# Fitting a minibinder to an archaeal peptidase

A helical protein surface that mixes greasy and charged side chains poses a double problem. A binder has to cover the hydrocarbon closely while leaving the charges beside it either paired or in water. The target here, a peptidase from a Thermoplasmatales archaeon (possibly just one domain of it), offers such a surface.

Target sequence: MVNKPYMKIFYSGEKIYADLSLSAIREEYGNFIDCKVEGKIDLNHDEYNPERKQYNASKLLSNMCKICGDSLFLLVIHEDIYCDTMNFVFGCAIPKRGAVLSTYRLDSAELIIKEVVHEVGHVMGLNHCNNECVMKFSNSIYEAMVKPSKLCPICRRTLLKVYGYV

Starting binder, 90 residues: MTTKEKAKELLSLLEKADKKVNKAKGSKKEKDVISLESVEKTMEEYLKNYSREEQAEIPKAVIDELVENGKGKSKIAIMVEAYKRLGLIE

Here is the predicted structure of the unmutated complex.
Amino acid sequence: MVNKPYMKIFYSGEKIYADLSLSAIREEYGNFIDCKVEGKIDLNHDEYNPERKQYNASKLLSNMCKICGDSLFLLVIHEDIYCDTMNFVFGCAIPKRGAVLSTYRLDSAELIIKEVVHEVGHVMGLNHCNNECVMKFSNSIYEAMVKPSKLCPICRRTLLKVYGYV
Amino acid sequence: MTTKEKAKELLSLLEKADKKVNKAKGSKKEKDVISLESVEKTMEEYLKNYSREEQAEIPKAVIDELVENGKGKSKIAIMVEAYKRLGLIE
């Protein structure tokens, strides 16, 4: 059986945000992946940039790749993060490996759902989308608030093709 | 009573409140607002008689029960939001 990959969900802050993330992933991607909250992990000081007062998302992702081996992962934290040259990001993903999501700037459960579905979409192989779609690029609260929480039909069809259901 | 038993008791009260919201007329968004206010009120009334440690743990056990029972993300999101509004998580 090919073929549901397994996603391990870890958290460093409140377990509740991992539980919310789990429920969102199961609803949107449950046909494509299995997932479970695996536990809490401590973040390393080497991943923290004290001048920015933020964690480096690339370093967090690198460490999670080592921890999770062949399993997909989601790390849910309540610390601010940055990626590359950006002032901050809500999340960051490596396709076919995993993602990190920061709840630091996401001040409602609805925003957390949207960003979980977005980042896991990248893990599953989706690119940004210009339709009314959770895969629309957003890097502000306003942008995240106005987009839907679900994949558009085109993005969903892409996953069905990639994972061999059509 | 164990934390799990307290969580089931709170969940029962929340389900009774949810039935009233489901009978109300309105859009999904309007019902979600009413449901959030109802959950927040019910959770606050139930938890006020418990210690700070229990106030942190009982809602977590409710959410664990909802996840194990396969409840949808909207119900879990409302629970998380109410818990945040009560200041019991950051």
């Amino acid at each position: 059986m090919v073929n549901k990959p397994y996603m391990k969900i870890f958290y460093s802050g409140e377990k509740i945000y991992a539980d919310l993330s789990l429920s969102a992933i199961r609803e949107e991607y449950g046909n494509f992946i299995d997932c479970k909250v695996e536990g809490k992990i401590d973040l390393n000081h080497d991943e923290y940039n004290p001048e920015r007062k933020q964690y480096n998302a690339s370093k967090l992702l690198s460490n999670m790749c080592k921890i999770c081996g062949d399993s997909l992962f989601l790390l849910v934290i309540h610390e601010d993060i940055y990626c590359d040259t950006m002032n901050f990001v809500f999340g960051c993903a490596i396709p076919k490996r995993g993602a990190v999501l920061s709840t630091y700037r996401l001040d409602s459960a609805e925003l957390i759902i949207k960003e979980v579905v977005h980042e896991v979409g990248h893990v599953m192989g989706l690119n940004h989308c210009n339709n009314e779609c959770v895969m629309k690029f957003s890097n502000s609260i306003y942008e995240a608030m106005v987009k839907p929480s679900k994949l558009c039909p085109i993005c969903r069809r892409t996953l069905l093709k990639v994972y061999g259901y059509v | 009573m164990t934390t799990k038993e307290k969580a089931k008791e709170l969940l029962s009260l929340l389900e009774k409140a949810d039935k009233k919201v489901n009978k109300a007329k309105g859009s999904k968004k309007e019902k979600d607002v009413i449901s959030l206010e109802s959950v927040e009120k019910t959770m606050e009334e139930y938890l006020k008689n418990y210690s700070r440690e229990e106030q942190a743990e009982i809602p977590k056990a409710v959410i664990d029960e909802l996840v194990e029972n396969g409840k949808g993300k909207s119900k879990i999101a409302i629970m998380v939001e109410a818990y945040k509004r009560l200041g019991l998580i950051e």

The starting binder docks mainly through its third and fourth helices. They face the target's Ile16, Tyr17, Leu20, Ala109 and Ile113, along with the charged Glu14, Lys15, Asp19 and Glu27. Every edit is made to the binder, always on the best design so far. All structures and outcomes are computed, and none has been confirmed by experiment.

## 1. K60R and K73R

The binder's Lys60, in helix 3, forms a salt bridge with target Glu14 and rests on Ile16. Its Lys73, in helix 4, lies against target Ser23, Ala24, Glu27 and Ile113, holding Glu27 by a salt bridge and a backbone hydrogen bond. Is the variant with arginine at both positions predicted to bind more tightly than the starting design?

Prediction: No, less tightly. The model finds no reliable docking, so the new contacts are unknown. Both charges are preserved, which suggests that arginine's broader tip fits poorly at one or both sites. The starting design stays.

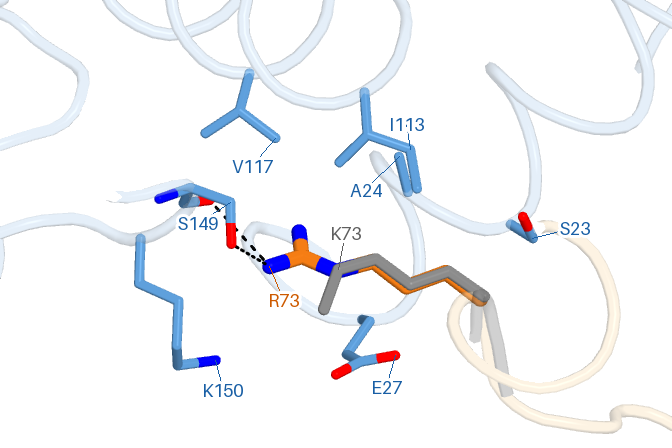
K73R near target Ser23, Ala24, Glu27 and Ile113, with the old side chain gray, the new one orange and target residues blue. These views use one predicted model apiece and draw its polar contacts as dashes; the text counts only contacts that most of the models share.

## 2. I63E and E90D

Binder Ile63, in helix 3, packs against target Ile16 and Asp19, while the terminal Glu90 only grazes target Tyr17 and His78. True or false: this variant is predicted to bind less tightly than the best design so far.

Prediction: True, and by a wide margin. No dependable pose emerges, and both edits are dropped. I63E is the likelier cause, since it would put a carboxylate against hydrocarbon and beside another acid, but it is not tested alone.

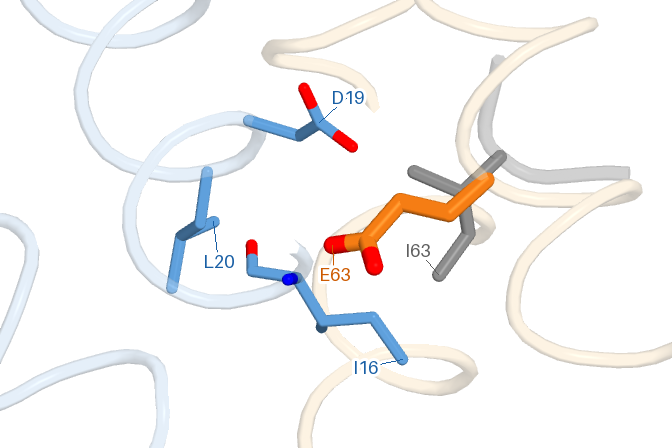
I63E, overlaid on the earlier design's pose, with target Ile16, Asp19 and Leu20.

## 3. L66M and K73L

Binder Leu66, in helix 3, has no lasting contact with the target. Lys73 pairs with target Glu27 and also lies along Ser23, Ala24 and Ile113. What would you expect these edits to do to binding, if anything?

Prediction: They probably strengthen it, and both are carried forward. Leu73 touches the same four target residues without the salt bridge or hydrogen bond. Met66 stays off the interface, and binder Val80 loses contact with target Tyr17. The spot by Ala24 and Ile113 may reward hydrocarbon more than an ion pair, although Met66 could contribute indirectly.

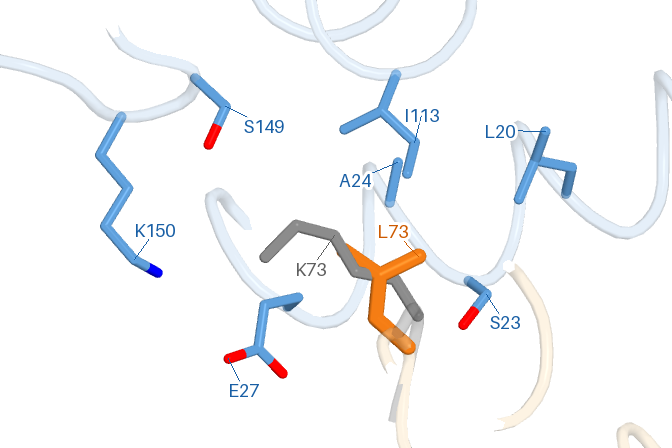
K73L among target Leu20, Ser23, Ala24, Glu27 and Ile113.

## 4. A77M, V80A and E81R

All three positions are in binder helix 4. Ala77 brushes target Leu20, Ala109 and Ile113, and Val80 sits on Ile16, Leu20 and Ala109. Glu81 touches target Ser108 and hydrogen-bonds to the backbone of Ala109. How does this variant compare with the best design so far?

Prediction: It probably underperforms badly, and is discarded. Its placement on the target is uncertain. Methionine could crowd a narrow gap, alanine could leave a hollow, and arginine cannot accept a hydrogen bond as glutamate does. Any of these might be responsible.

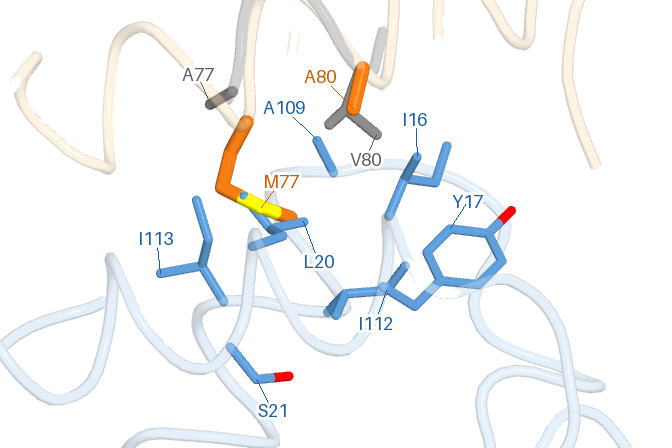
V80A and A77M, overlaid on the earlier design's pose, with target Ile16, Tyr17, Leu20, Ala109 and Ile113.

## 5. V80L

Binder Val80 nestles among target Ile16, Leu20 and Ala109, and leucine is one carbon larger. Does predicted binding survive this edit intact?

Prediction: No, it weakens sharply, and valine stays. The model cannot settle on a complex. Because this is a lone edit between two hydrophobic residues, shape is the likely explanation: leucine reaches farther and may hold the helix away from the target.

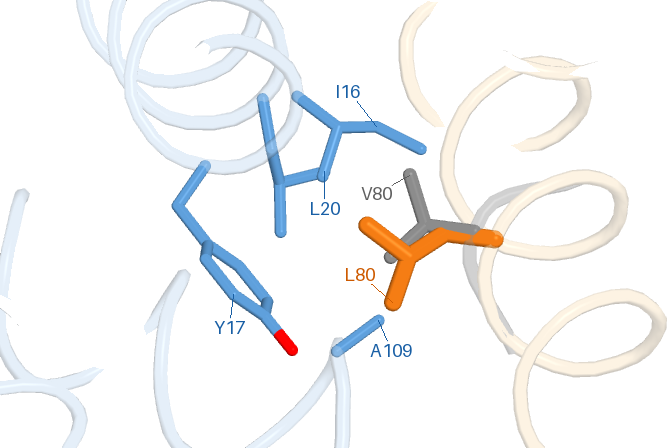
V80L with target Ile16, Tyr17, Leu20 and Ala109.

## 6. K60L and L73F

Binder Lys60 bridges to target Glu14 and touches Ile16, while Leu73 covers target Ser23, Ala24, Glu27 and Ile113. How does the variant stack up against the best design so far on predicted binding?

Prediction: Far behind it, with no trustworthy pose, so neither edit is kept. A rigid phenyl ring may be too bulky at position 73, or leucine may suit the charged surroundings of position 60 poorly. The two effects cannot be separated.

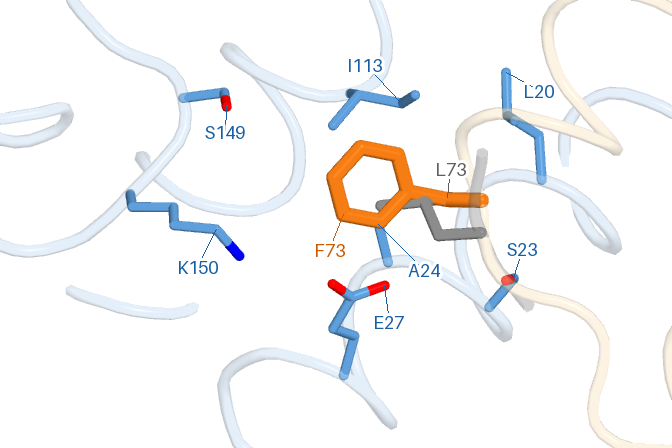
L73F beside target Leu20, Ser23, Ala24, Glu27 and Ile113.

## 7. V80S

This edit puts a small hydroxyl side chain where binder Val80 meets target Ile16, Leu20 and Ala109. Is the variant expected to bind more tightly than the best design so far?

Prediction: No, much less tightly. Its docking is unresolved, and valine again stays. Serine probably underfills the space and brings a polar group into greasy surroundings. Taken with V80L, this suggests that both size and hydrophobicity are tightly constrained here.

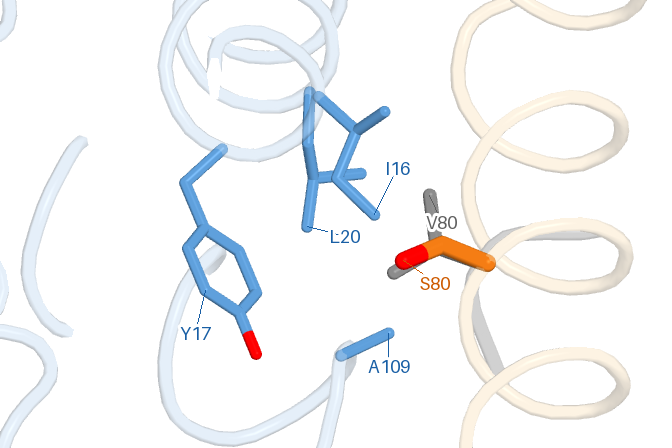
V80S, overlaid on the earlier design's pose, with target Ile16, Tyr17, Leu20 and Ala109.

## 8. V80L, E81K and E90F

The binder's Val80 contacts target Ile16, Leu20 and Ala109, its Glu81 touches Ser108 and bonds to the Ala109 backbone, and its Glu90 skims Tyr17 and His78. True or false: the variant is modelled to bind less tightly than the best design so far.

Prediction: True, far less tightly. No convincing complex forms, and the edits are set aside. V80L alone causes a large predicted loss, so this shows only that the other two edits do not rescue it.

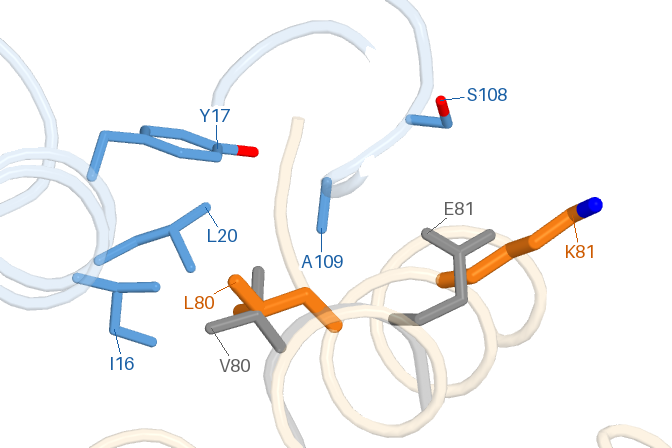
V80L and E81K with target Ile16, Tyr17, Leu20, Ser108 and Ala109.

## 9. L73I and E81S

Binder Leu73 lies on target Ser23, Ala24, Glu27 and Ile113, and Glu81 reaches target Ser108 and the Ala109 backbone. What effect on binding strength would you expect?

Prediction: Probably a severe weakening, so the variant is dropped. The model offers no firm pose. Isoleucine branches closer to the backbone than leucine and may fit differently, while serine is probably too short to make glutamate's hydrogen bond. Either could matter.

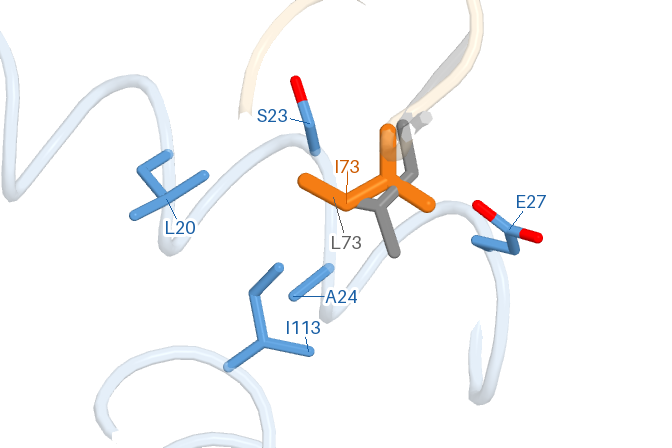
L73I near target Leu20, Ser23, Ala24, Glu27 and Ile113.

## 10. K60E

This edit reverses the charge of binder Lys60, which pairs with target Glu14 and leans on Ile16. How does the variant fare against the best design so far?

Prediction: It probably outperforms it, and Glu60 is carried forward. The salt bridge disappears, but Glu60 packs against target Lys15 as well as Ile16, and binder Val80 regains Tyr17. An acid may be welcome near Lys15, or the binder may seat a little better. Either way, the original ion pair appears dispensable.

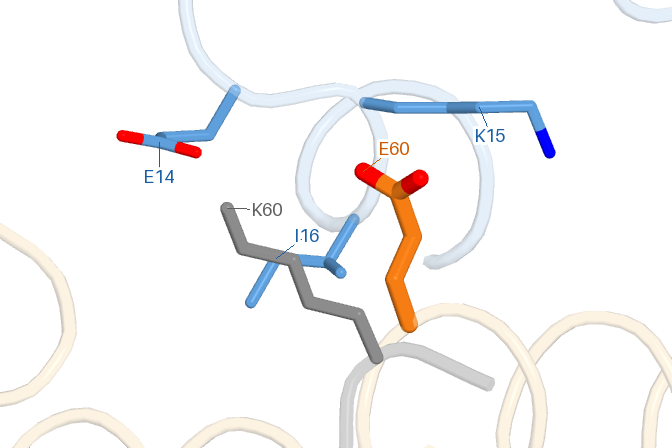
K60E with target Glu14, Lys15 and Ile16.

## 11. E60K, K71R and A77V

Binder Glu60 touches target Lys15 and Ile16. Lys71, in the loop between helices 3 and 4, just reaches target Ser23, and Ala77 lightly meets Leu20, Ala109 and Ile113. Does predicted binding come through intact?

Prediction: No, it weakens greatly, the pose becomes unreliable, and the edits are rejected. Restoring Lys60 undoes the previous gain, but earlier designs dock with that lysine. A77V is a plausible further cause, adding branched bulk where there may be little room, though K71R cannot be excluded.

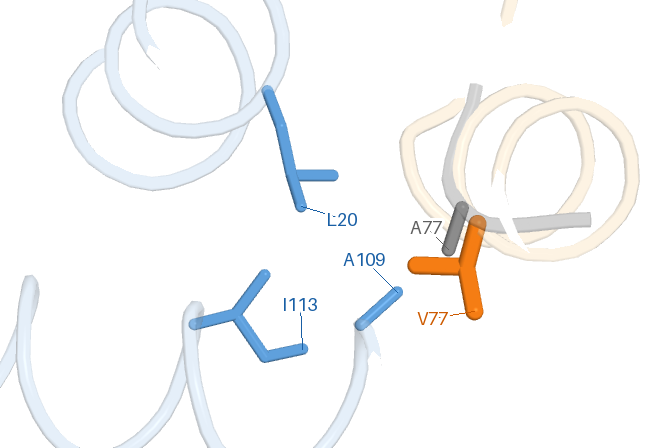
A77V facing target Leu20, Ala109 and Ile113.

## 12. E65Y and G72P

Binder Glu65, in helix 3, makes no consistent target contact, and Gly72, in the loop before helix 4, only glances off target Ser23. Where does this variant stand on predicted binding relative to the best design so far?

Prediction: Ahead of it, and both edits are kept. Neither new residue touches the target steadily. Binder Val67 picks up packing on target Asp19 and Leu22, while Ile76 loses its packing on Ser23. Proline may stiffen the loop and adjust the helices, but direct contacts do not explain the gain.

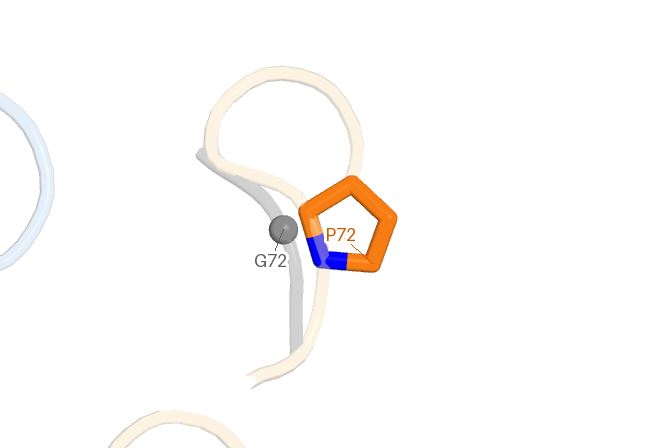
G72P, with no target residue close enough to be drawn.

## 13. E60Y and A77P

Binder Glu60 rests on target Lys15 and Ile16, and Ala77 makes slight contact with Leu20, Ala109 and Ile113. Is this variant predicted to bind more tightly than the best design so far?

Prediction: No, far less tightly, and it is abandoned. The model cannot place it with confidence. Unlike position 72, position 77 is inside a helix, where proline removes a backbone hydrogen bond and could bend the main binding surface. Replacing Glu60 with tyrosine may add to the cost.

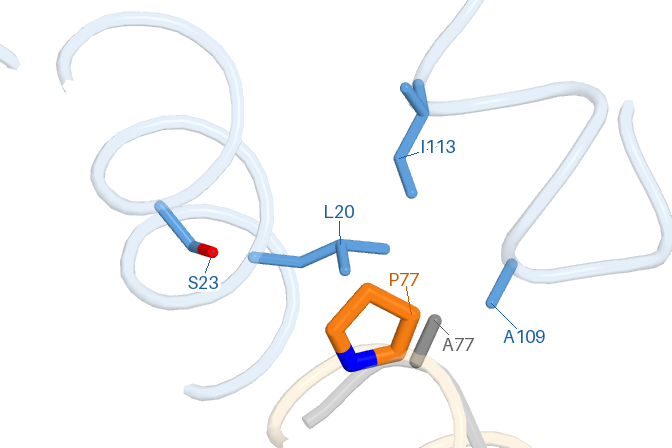
A77P with target Leu20, Ser23, Ala109 and Ile113.

## 14. R52K, D64E and I76V

In binder helix 3, Arg52 is off the interface, while Asp64 forms a salt bridge with target Lys15 and sits close to Asp19. Ile76, in helix 4, grazes target Leu20 and Ser23. True or false: the variant is expected to bind less tightly than the best design so far.

Prediction: False; it binds more tightly, and all three edits are retained. Glu64 keeps the bridge to Lys15 without the close approach to Asp19. Lys52 remains out of contact, Val76 touches as lightly as isoleucine, and binder Val67 gains target Ser23. Relief of charge repulsion is a reasonable inference, though D64E is not isolated.

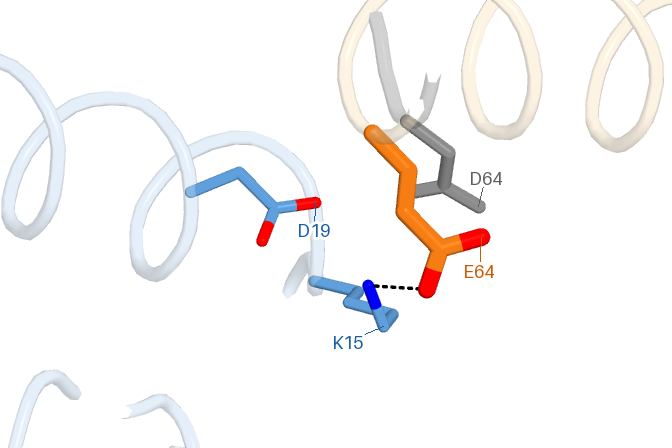
D64E with target Lys15 and Asp19.

## 15. A56K, I89A and E90Q

Binder Ala56, in helix 3, has no stable target contact. In the tail, Ile89 packs against target Glu14, Ile16 and Tyr17. Glu90 by now makes a backbone hydrogen bond with target Tyr17, and both touches and hydrogen-bonds to His78. What do you expect these edits to do to binding?

Prediction: They probably strengthen it, and are carried forward. Lys56 forms a salt bridge with target Glu14, and binder Val76 packs on Leu20. Ala89 touches only Glu14, and Gln90 keeps just the Tyr17 bond. Binder Glu60 leaves target Lys15 and comes near the like-charged Glu14, while binder Lys84 loses target Asp107. The new ion pair may outweigh these losses, but no single edit can be credited.

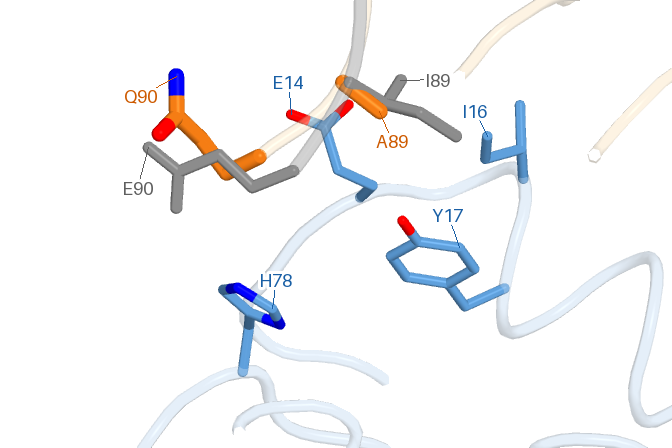
I89A and E90Q with target Glu14, Ile16, Tyr17 and His78.

## What this target wants

The variant from trial 15 is the best overall. It carries R52K, A56K, K60E, D64E, E65Y, L66M, G72P, K73L, I76V, I89A and E90Q, and is predicted to bind far better than the start, with a confidently modelled interface.

Final binder: MTTKEKAKELLSLLEKADKKVNKAKGSKKEKDVISLESVEKTMEEYLKNYSKEEQKEIPEAVIEYMVENGKPLSKVAIMVEAYKRLGLAQ

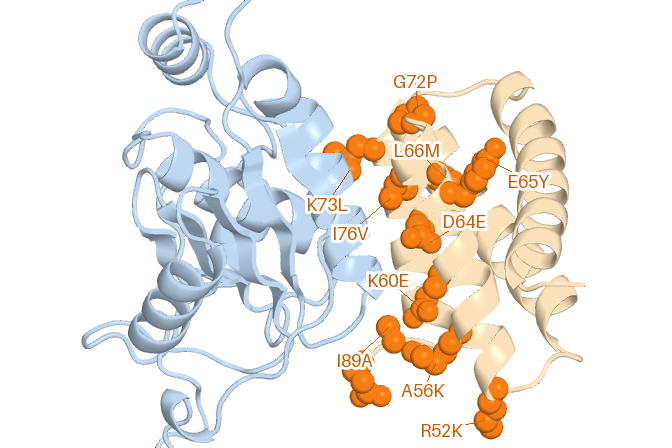
The whole final complex, with the target pale blue, the binder pale orange and side chains that differ from the start as orange spheres.

The predictions favor a closely fitted hydrophobic center. The clearest requirement is valine at binder position 80, against target Tyr17, Leu20 and Ala109. Binder Leu73 covers target Ala24 and Ile113, Ile63 and Tyr83 cover Ile16, Val76 meets Leu20, and Val67 lies along Asp19, Leu22 and Ser23.

Around that center, the favored design pairs binder Lys56 with target Glu14 and binder Glu64 with target Lys15. Glutamate is preferred to lysine at position 60, at least before Lys56 is added. Binder Glu81 hydrogen-bonds to the target's Ala109 backbone, and Lys84 to Tyr17. The tail can give up some contacts.

The predictions argue most directly against leucine or serine at position 80. With less certainty, because these edits come in combinations, they also disfavor an acid at 63, arginine, phenylalanine or isoleucine at 73, a larger residue or proline in place of Ala77, and the loss of Glu81.